An arginine on a helix of the target sat in the midst of our site, with the nanobody's loops gathered around it. The target was the sporulation initiation factor Spo0A C-terminal domain-containing protein from Flavonifractor plautii. All structures and outcomes here were computed, not measured.

The target sequence: MTNFTLSPTFDAANASQKAELLLRRLGVRRNLVGFDYTVYMSVQVAANPSSLQLITKRLYRETAKQFHTTSIAVERAVRTVIGDCWKLEDHSLLDTLAGRRLTRSPSNSVFIDLVAGYLRYPLS

The starting nanobody: QVKLEESGGGLVQAGGSLRLSCAASGSVSSIYFMGWFRQAPGKEREFVADISAKSGRTYYADSVKGRFTIYRDNYKNTVYLQMNSLKPEDTAVYYCNALSADRLRSYWGQGTQVTVSS

Predicted starting complex, target first:
């Protein structure tokens, strides 16, 4: 069986399933509302990387609309998700995702970028 | 580089049991998770269960919870999937998967067929 490969078109459904599995393996509690927000945002950034540069003005707002909440709630929920990853095995899996030893917990935008990058590469 | 070899598949009557094995070789110290996916004809591959190499933490798909048990042998780098109370809908090719510390790369076995007859 082959690893996931990039196709001429981005497969959002496949990317969502991949993001869910990654988050769970990184230690994120499935019952956190931020779990689904992070999956959605990571898939959006994987499909269109420039959307990350508009995280405050656009990505949080679009996510909030999708999940019937507020941009502030989305931001806070993602920080909680990162906290779960940071605590898992002294953040060793998060360091592996980042490709380096992290000295501090990543920002929301850095974390979303890491997950989105993982979703785009066929090696996973 | 990690190589995975599945075994233990076969034909079984509904209500029966099978135990799948997945032996890992190569760079096995780099493995974070080992687990199982399955793919039925005409369907997408779906997650079944996995286990953390470090902590032993397990997770199961809802469709198999209570019927399937994943566990590992620390000395043999082998993961087992005990499948009880098998149903015809469990019929699929079962694939072993390992998630590696090396950039979170996935490795896959060749698959083992499980067929559950009514």
């Amino acid at each position: 069986m082959t690893n996931f490969t990039l196709s001429p078109t981005f497969d959002a459904a496949n990317a969502s399933q991949k993001a869910e599995l990654l988050l769970r393996r990184l230690g994120v509690r499935r019952n956190l509302v931020g779990f689904d927000y992070t999956v959605y945002m990571s898939v959006q950034v994987a499909a269109n990387p420039s959307s990350l540069q508009l995280i405050t003005k656009r990505l949080y707002r679009e996510t909030a609309k999708q999940f019937h909440t507020t941009s502030i709630a989305v931001e806070r929920a993602v920080r909680t998700v990162i906290g779960d990853c940071w605590k898992l095995e002294d953040h060793s899996l998060l360091d592996t995702l980042a490709g380096r030893r992290l000295t501090r917990s990543p920002s929301n935008s850095v974390f979303i970028d890491l997950v989105a990058g993982y979703l785009r590469y066929p090696l996973s | 580089q990690v190589k995975l070899e599945e075994s233990g598949g076969g034909l079984v009557q509904a209500g029966g049991s099978l135990r799948l094995s997945c032996a890992a070789s190569g760079s096995v110290s780099s493995i974070y998770f080992m687990g199982w996916f399955r793919q039925a004809p005409g369907k997408e591959r779906e997650f079944v269960a996995d286990i953390s190499a470090k902590s032993g933490r397990t997770y199961y798909a809802d469709s198999v919870k209570g019927r399937f048990t994943i566990y590992r042998d620390n000395y043999k780098n082998t993961v087992y999937l005990q499948m009880n109370s098998l149903k015809p809908e469990d019929t699929a090719v079962y694939y072993c998967n390992a998630l590696s510390a090396d950039r979170l790369r996935s490795y896959w076995g060749q698959g083992t067929q499980v067929t559950v007859s009514s």

Numbering ran sequentially along each chain, without an antibody scheme, making that arginine the target's Arg25. Every swap was made in the binder, on the best design so far, which I'll call the parent.

We began in CDR3 with Leu104 to Val. The leucine rested against the target's Thr96, Leu97 and Tyr118. Compared with the parent, this variant showed a large loss of predicted affinity. It could not be placed reliably on the target; perhaps valine was too short to fill that largely hydrophobic patch.

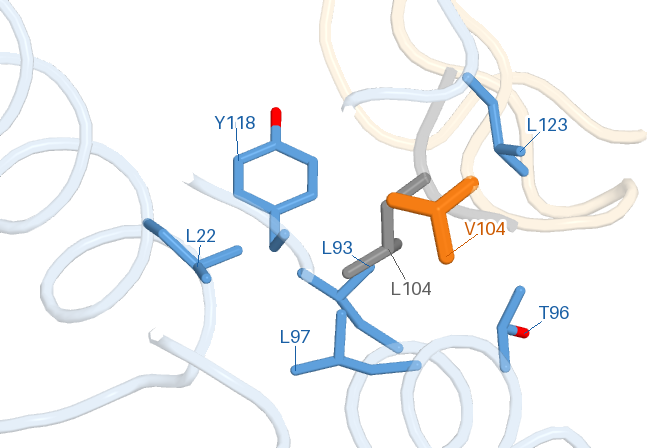
Leu104 to Val near the target's Thr96, Leu97 and Tyr118, with the old side chain gray, the new one orange and target residues blue. The close-ups each come from a single predicted structure, whose polar contacts are dashed; a bond that most other predictions lack is treated as absent in the text.

Next came Phe33 to Gly in CDR1 with Tyr59 to Phe in CDR2. The original rings lay against the target's Arg25 and Arg24, respectively. Together, the swaps left predicted affinity badly compromised. No dependable pose emerged. Losing a whole side chain seemed the likelier cause, though neither swap was tested alone.

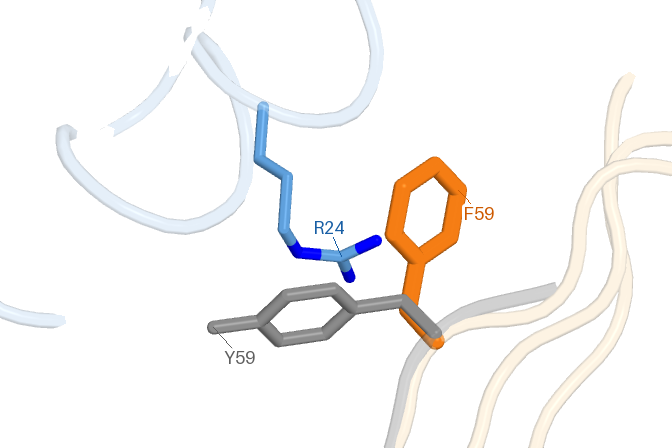
Tyr59 to Phe beside the target's Arg24, with the variant laid onto the parent's pose.

Leu99 to Ser changed a CDR3 residue that leaned on the target's Arg25. If this swap were made, binding would probably be much weaker. The binder's position became uncertain, and I suspect that small, polar serine could not cover the arginine's hydrocarbon stem.

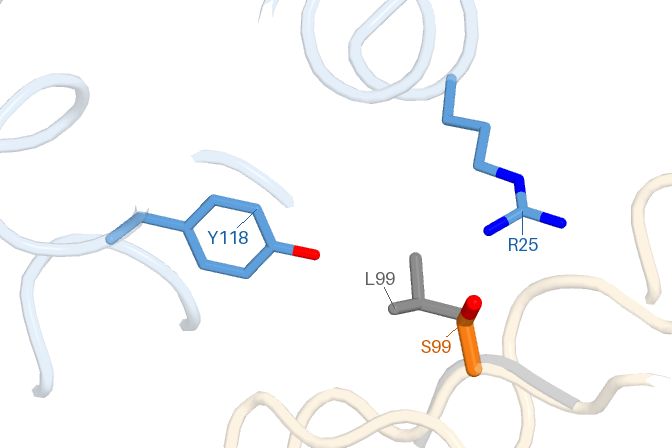
Leu99 to Ser near the target's Arg25 and Tyr118, with the variant laid onto the parent's pose.

Phe33 to Asp was paired with Asn97 to Trp in CDR3. The phenylalanine touched the target's Arg25, and the asparagine hydrogen-bonded to it. Predicted affinity fell far below the parent's, with no trustworthy pose. An acid near arginine might sound attractive, but lost packing or tryptophan's bulk could have outweighed that attraction.

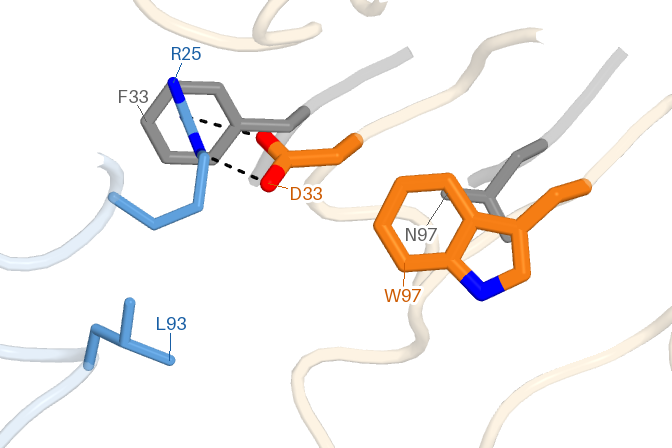
Phe33 to Asp and Asn97 to Trp near the target's Arg25 and Leu93.

Phe33 to Tyr added a hydroxyl to that same ring beside the target's Arg25. Introduced alone, it gave sharply reduced predicted affinity. There was no reliable complex to inspect, but the result suggested little tolerance for a polar group there.

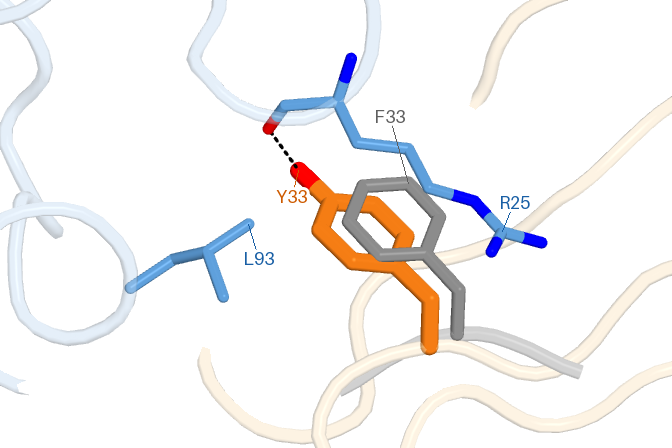
Phe33 to Tyr beside the target's Arg25 and Leu93.

Next door in CDR1, Tyr32 to Phe removed a hydroxyl. The tyrosine lay on the target's Leu93 and hydrogen-bonded to its Thr96 and the backbone of its Ser92. With this swap, binding would probably improve, and the variant became the parent. Phenylalanine nestled against those same residues, although the binder's Asn97 lost its bond to the target's Arg25. Perhaps the hydroxyl's bonds had not repaid the cost of taking it out of water.

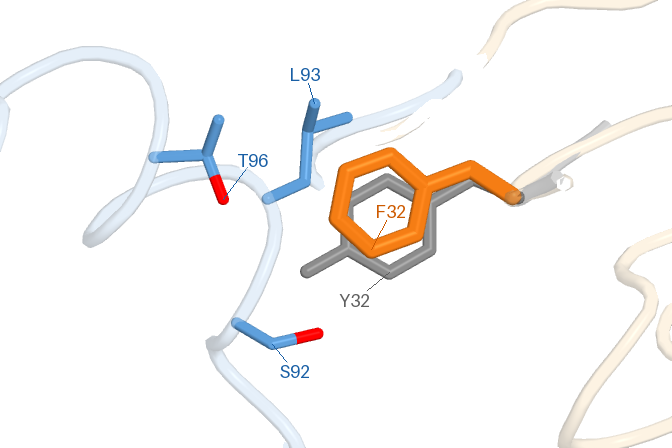
Tyr32 to Phe against the target's Ser92, Leu93 and Thr96.

Phe33 to Ile with Tyr59 to Gln then replaced the rings on the target's Arg25 and Arg24. Against the new parent, the variant lost predicted affinity. Both contacts survived, Gln59 added a hydrogen bond to the target's Arg24 backbone, and the binder's Asn97 regained its bond. The contacts did not explain the loss.

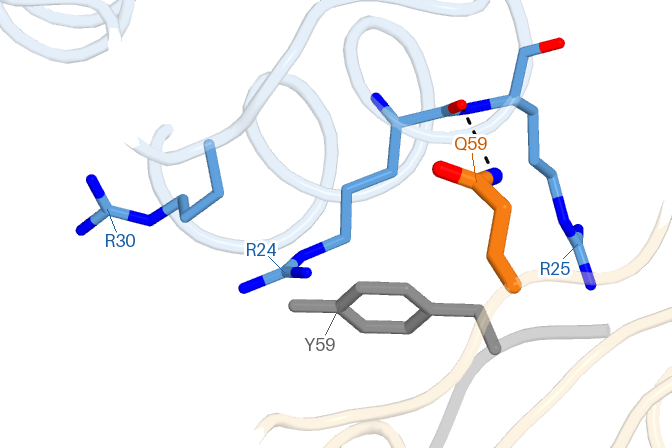
Tyr59 to Gln near the target's Arg24, Arg25 and Arg30.

In CDR3, Leu99 to Phe came with Ser106 to Asp. The leucine met the target's Arg25, while the serine only grazed its Leu123 and Ser124. The pair gave improved predicted affinity, and both were carried forward. Phe99 spread across the target's Arg25, Leu93 and Tyr118, and Asp106 formed a salt bridge with that arginine. The binder's Asn97 bonded to it again, while framework Phe37 left the target's Leu21. Broader packing, charge pairing or both could have helped.

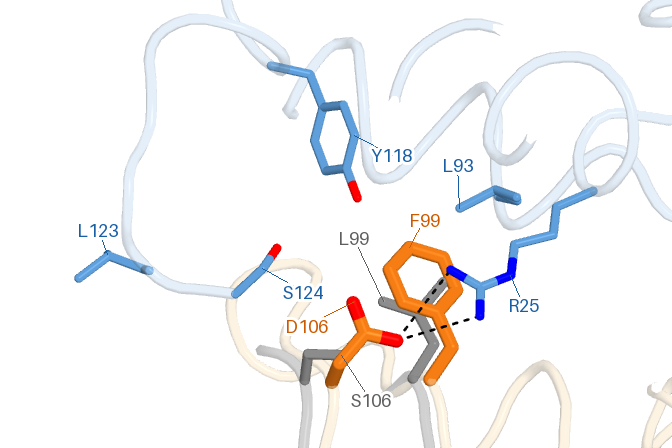
Leu99 to Phe and Ser106 to Asp near the target's Arg25, Leu93 and Tyr118.

Phe33 to Ile returned, now with Ser55 to Glu in CDR2. The phenylalanine lay on the target's Arg25; the serine had no lasting contact. With these swaps, binding would probably be stronger, and this became the parent. Ile33 kept the arginine contact, while Glu55 hydrogen-bonded to the backbone of the target's Glu89 and Asp90, despite Glu89's like charge. The binder's Phe32 traded the target's Ser92 and Thr96 for Asp90, its Ala101 met Leu93, and its Phe37 recovered Leu21. The new hold on the target's loop plausibly helped, but neither swap was isolated.

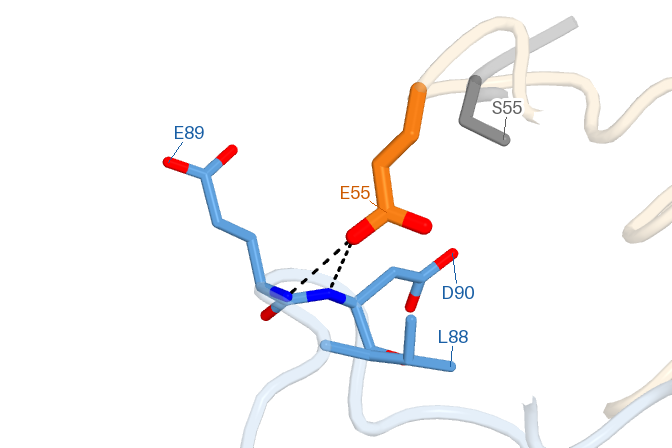
Ser55 to Glu beside the target's Leu88, Glu89 and Asp90.

Ile33 to His and Glu55 to Asp revisited those positions, which touched the target's Arg25 and its loop backbone. Relative to the parent, predicted affinity dropped steeply. The pose shifted, with His33 still against the arginine but Asp55 lacking a stable partner. Aspartate may have been too short, or histidine too polar.

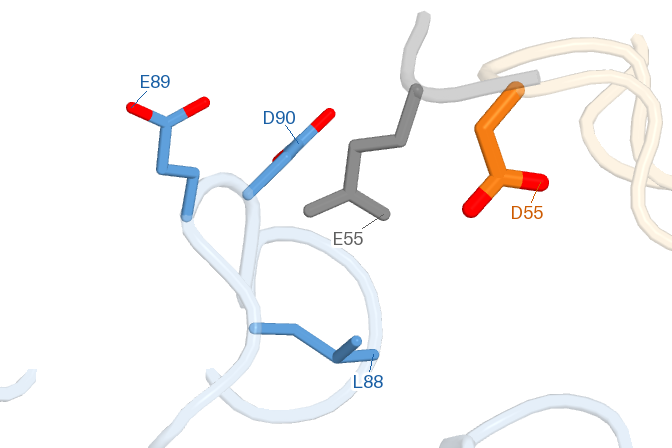
Glu55 to Asp beside the target's Leu88, Glu89 and Asp90.

Phe32 to Lys was combined with Arg57 to His in CDR2. The phenylalanine lay against the target's Asp90 and Leu93; the arginine touched the target's Leu88 and hydrogen-bonded to its Arg25 backbone. These swaps left computed affinity severely compromised. The binder moved, Lys32 formed a salt bridge with the target's Asp90, and His57 held no steady contact. The new charge pair apparently could not make up for lost packing and backbone bonds.

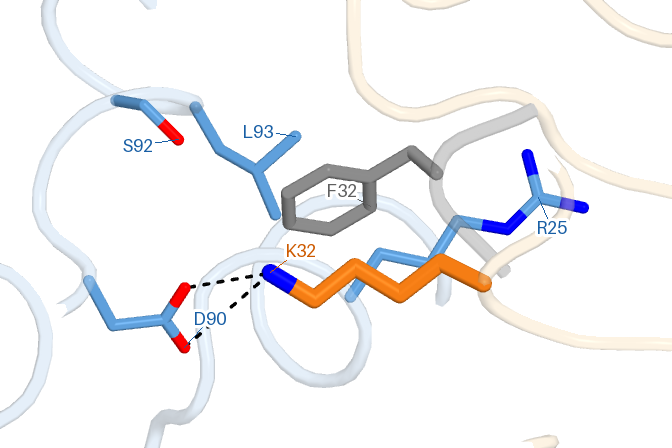
Phe32 to Lys near the target's Asp90, Ser92 and Leu93.

Arg57 to Asp came with Phe99 to Trp. Both old residues touched the target's Arg25, the first also reaching Leu88 and the second Leu93. If these swaps were made, binding would probably suffer greatly. In a shifted pose, Asp57 formed a salt bridge with the target's Arg24 and Trp99 kept the old ring's partners, but the binder's Phe32 left the target's Asp90 and Leu93. That rearrangement may have cost more than it supplied.

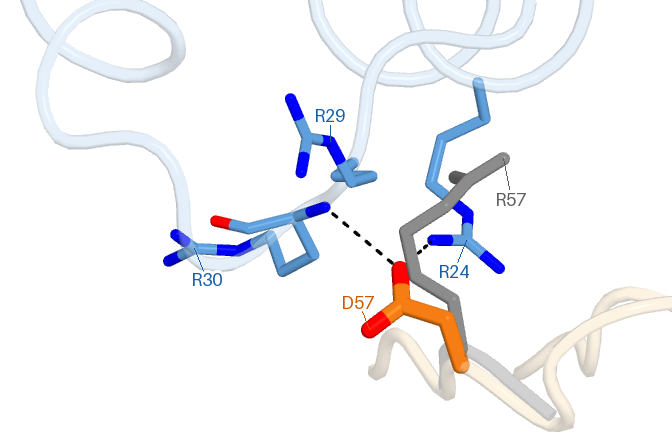
Arg57 to Asp near the target's Arg24, Arg29 and Arg30, with the parent laid onto the new pose.

Tyr59 to Arg replaced a ring lying along the target's Arg24. Compared with the parent, this variant showed lower predicted affinity. The new side chain touched the target's Gly27 instead, possibly because a positive charge made a poorer neighbor for arginine than an aromatic face did.

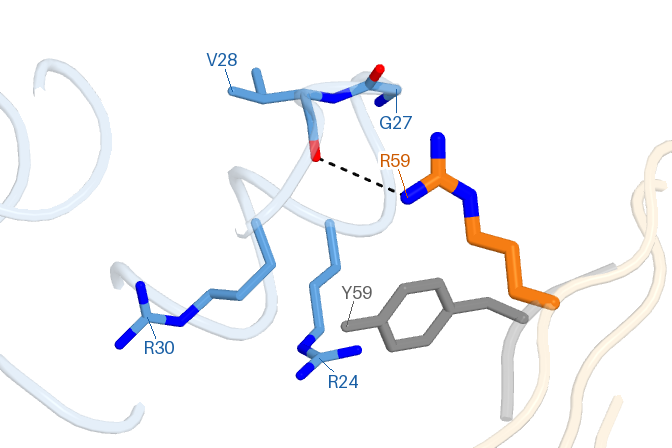
Tyr59 to Arg near the target's Arg24, Gly27 and Arg30.

Ile33 to His was then paired with Ala101 to Ser in CDR3. The isoleucine touched the target's Arg25; the alanine touched its Leu93 and made a backbone hydrogen bond to its Thr96. The pair gave far poorer predicted affinity. Yet those contacts remained, and His33 and Ser101 added hydrogen bonds to the target's Arg25 backbone and Ser92, respectively. The contacts offered no explanation, though burying polar groups could have been costly.

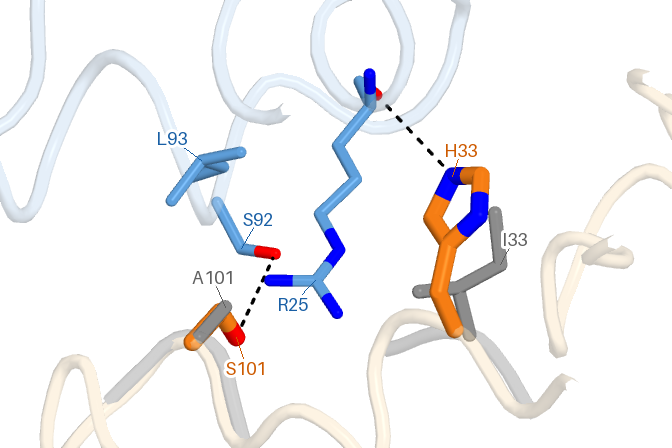
Ala101 to Ser and Ile33 to His near the target's Arg25, Ser92 and Leu93.

Phe32 to Thr exchanged the ring on the target's Asp90 and Leu93 for a small, polar side chain. With this swap, binding would probably be greatly weakened. Threonine made no persistent contact, presumably because it could not span the gap.

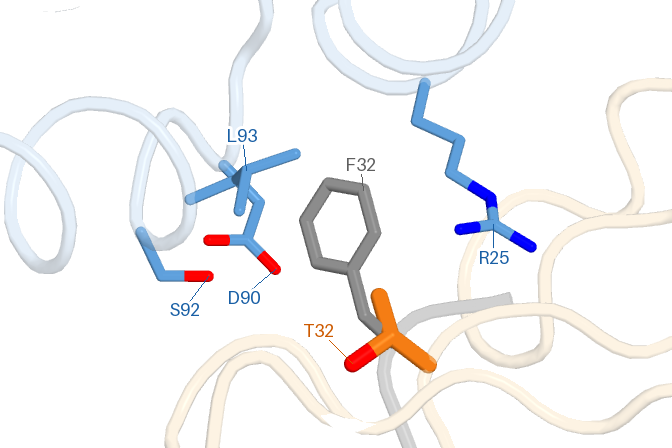
Phe32 to Thr near the target's Asp90, Ser92 and Leu93.

Glu55 to Lys came with Ala101 to His. The glutamate held the backbone of the target's Glu89 and Asp90, and the alanine met its Leu93 and Thr96. Predicted affinity fell below the parent's. Lys55 merely brushed the target's Glu89, and His101 scarcely reached the alanine's partners. Lysine could not accept hydrogen bonds as glutamate could, and histidine may have been too bulky.

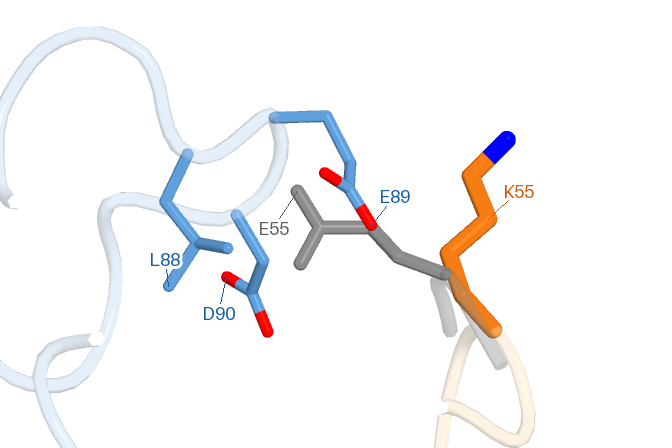
Glu55 to Lys beside the target's Leu88, Glu89 and Asp90.

Phe32 to Leu put an aliphatic side chain where the ring met the target's Asp90 and Leu93. Introduced into the binder, it gave reduced predicted affinity. Leucine retained only Leu93, and the binder's Ala101 lost its hold on the target's Leu93 and Thr96. Hydrophobicity alone seemed insufficient without the ring's reach and shape.

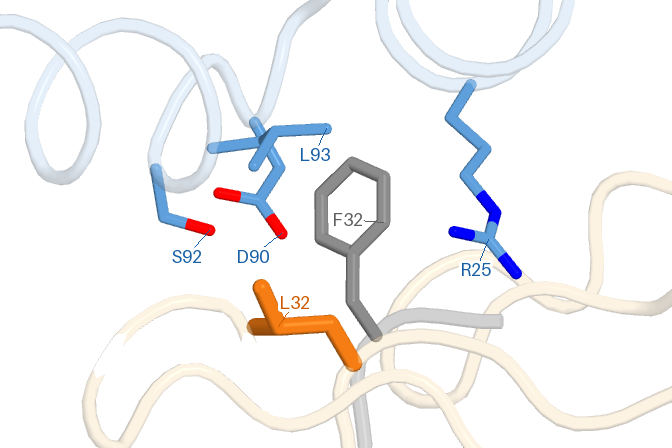
Phe32 to Leu near the target's Asp90, Ser92 and Leu93.

Asp106 to Trp replaced the CDR3 acid that formed a salt bridge with the target's Arg25. If this swap were made, binding would probably be heavily compromised. No credible pose was found. The missing charge, the added bulk or both could have been responsible.

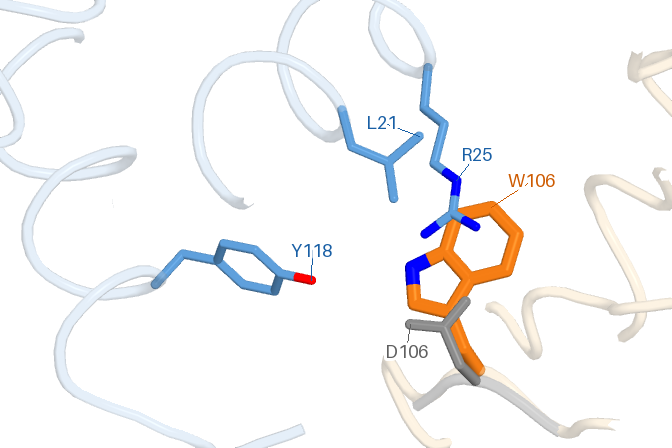
Asp106 to Trp near the target's Leu21, Arg25 and Tyr118, with the variant laid onto the parent's pose.

The best design therefore carried Tyr32 to Phe, Phe33 to Ile, Ser55 to Glu, Leu99 to Phe and Ser106 to Asp. Its interface was modelled with confidence, and it was predicted to bind far better than the start.

Its sequence: QVKLEESGGGLVQAGGSLRLSCAASGSVSSIFIMGWFRQAPGKEREFVADISAKEGRTYYADSVKGRFTIYRDNYKNTVYLQMNSLKPEDTAVYYCNAFSADRLRDYWGQGTQVTVSS

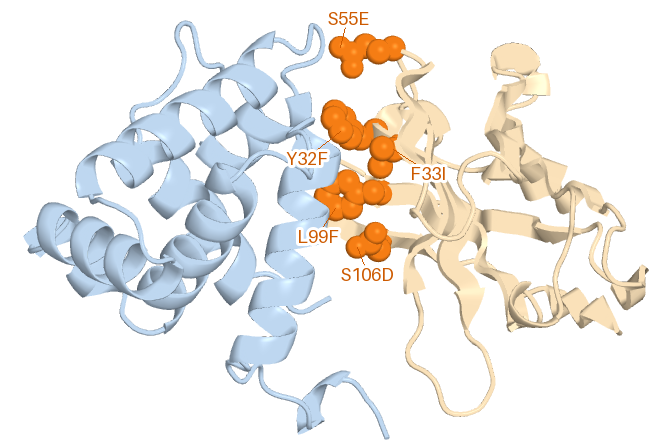
The final complex, with the target pale blue, the binder pale orange and side chains that differ from the start as orange spheres.

So what did this target want from a binder? The predictions favored surrounding its Arg25 with nonpolar packing from Ile33 and Phe99, a hydrogen bond from Asn97 and an acid at position 106, while the binder's Arg57 held its backbone. Beside it, the target's Arg24 had similar company in the binder's acidic Asp50 and aromatic Phe47 and Tyr59.

Around the target's Leu93, Thr96 and Tyr118, the predictions favored a plain aromatic ring at binder position 32, a small alanine at 101 and leucine's full reach at 104. At 55, they favored a glutamate long enough to reach the backbone of the target's acidic loop. Several of these preferences rested on paired swaps or on contacts alone, and so remained tentative.

They argued against shrinking the hydrophobic anchors, putting polar groups at binder positions 32 and 33, and trading established contacts for an appealing opposite charge. An extra hydrogen bond or salt bridge was not, by itself, a dependable sign of better predicted binding.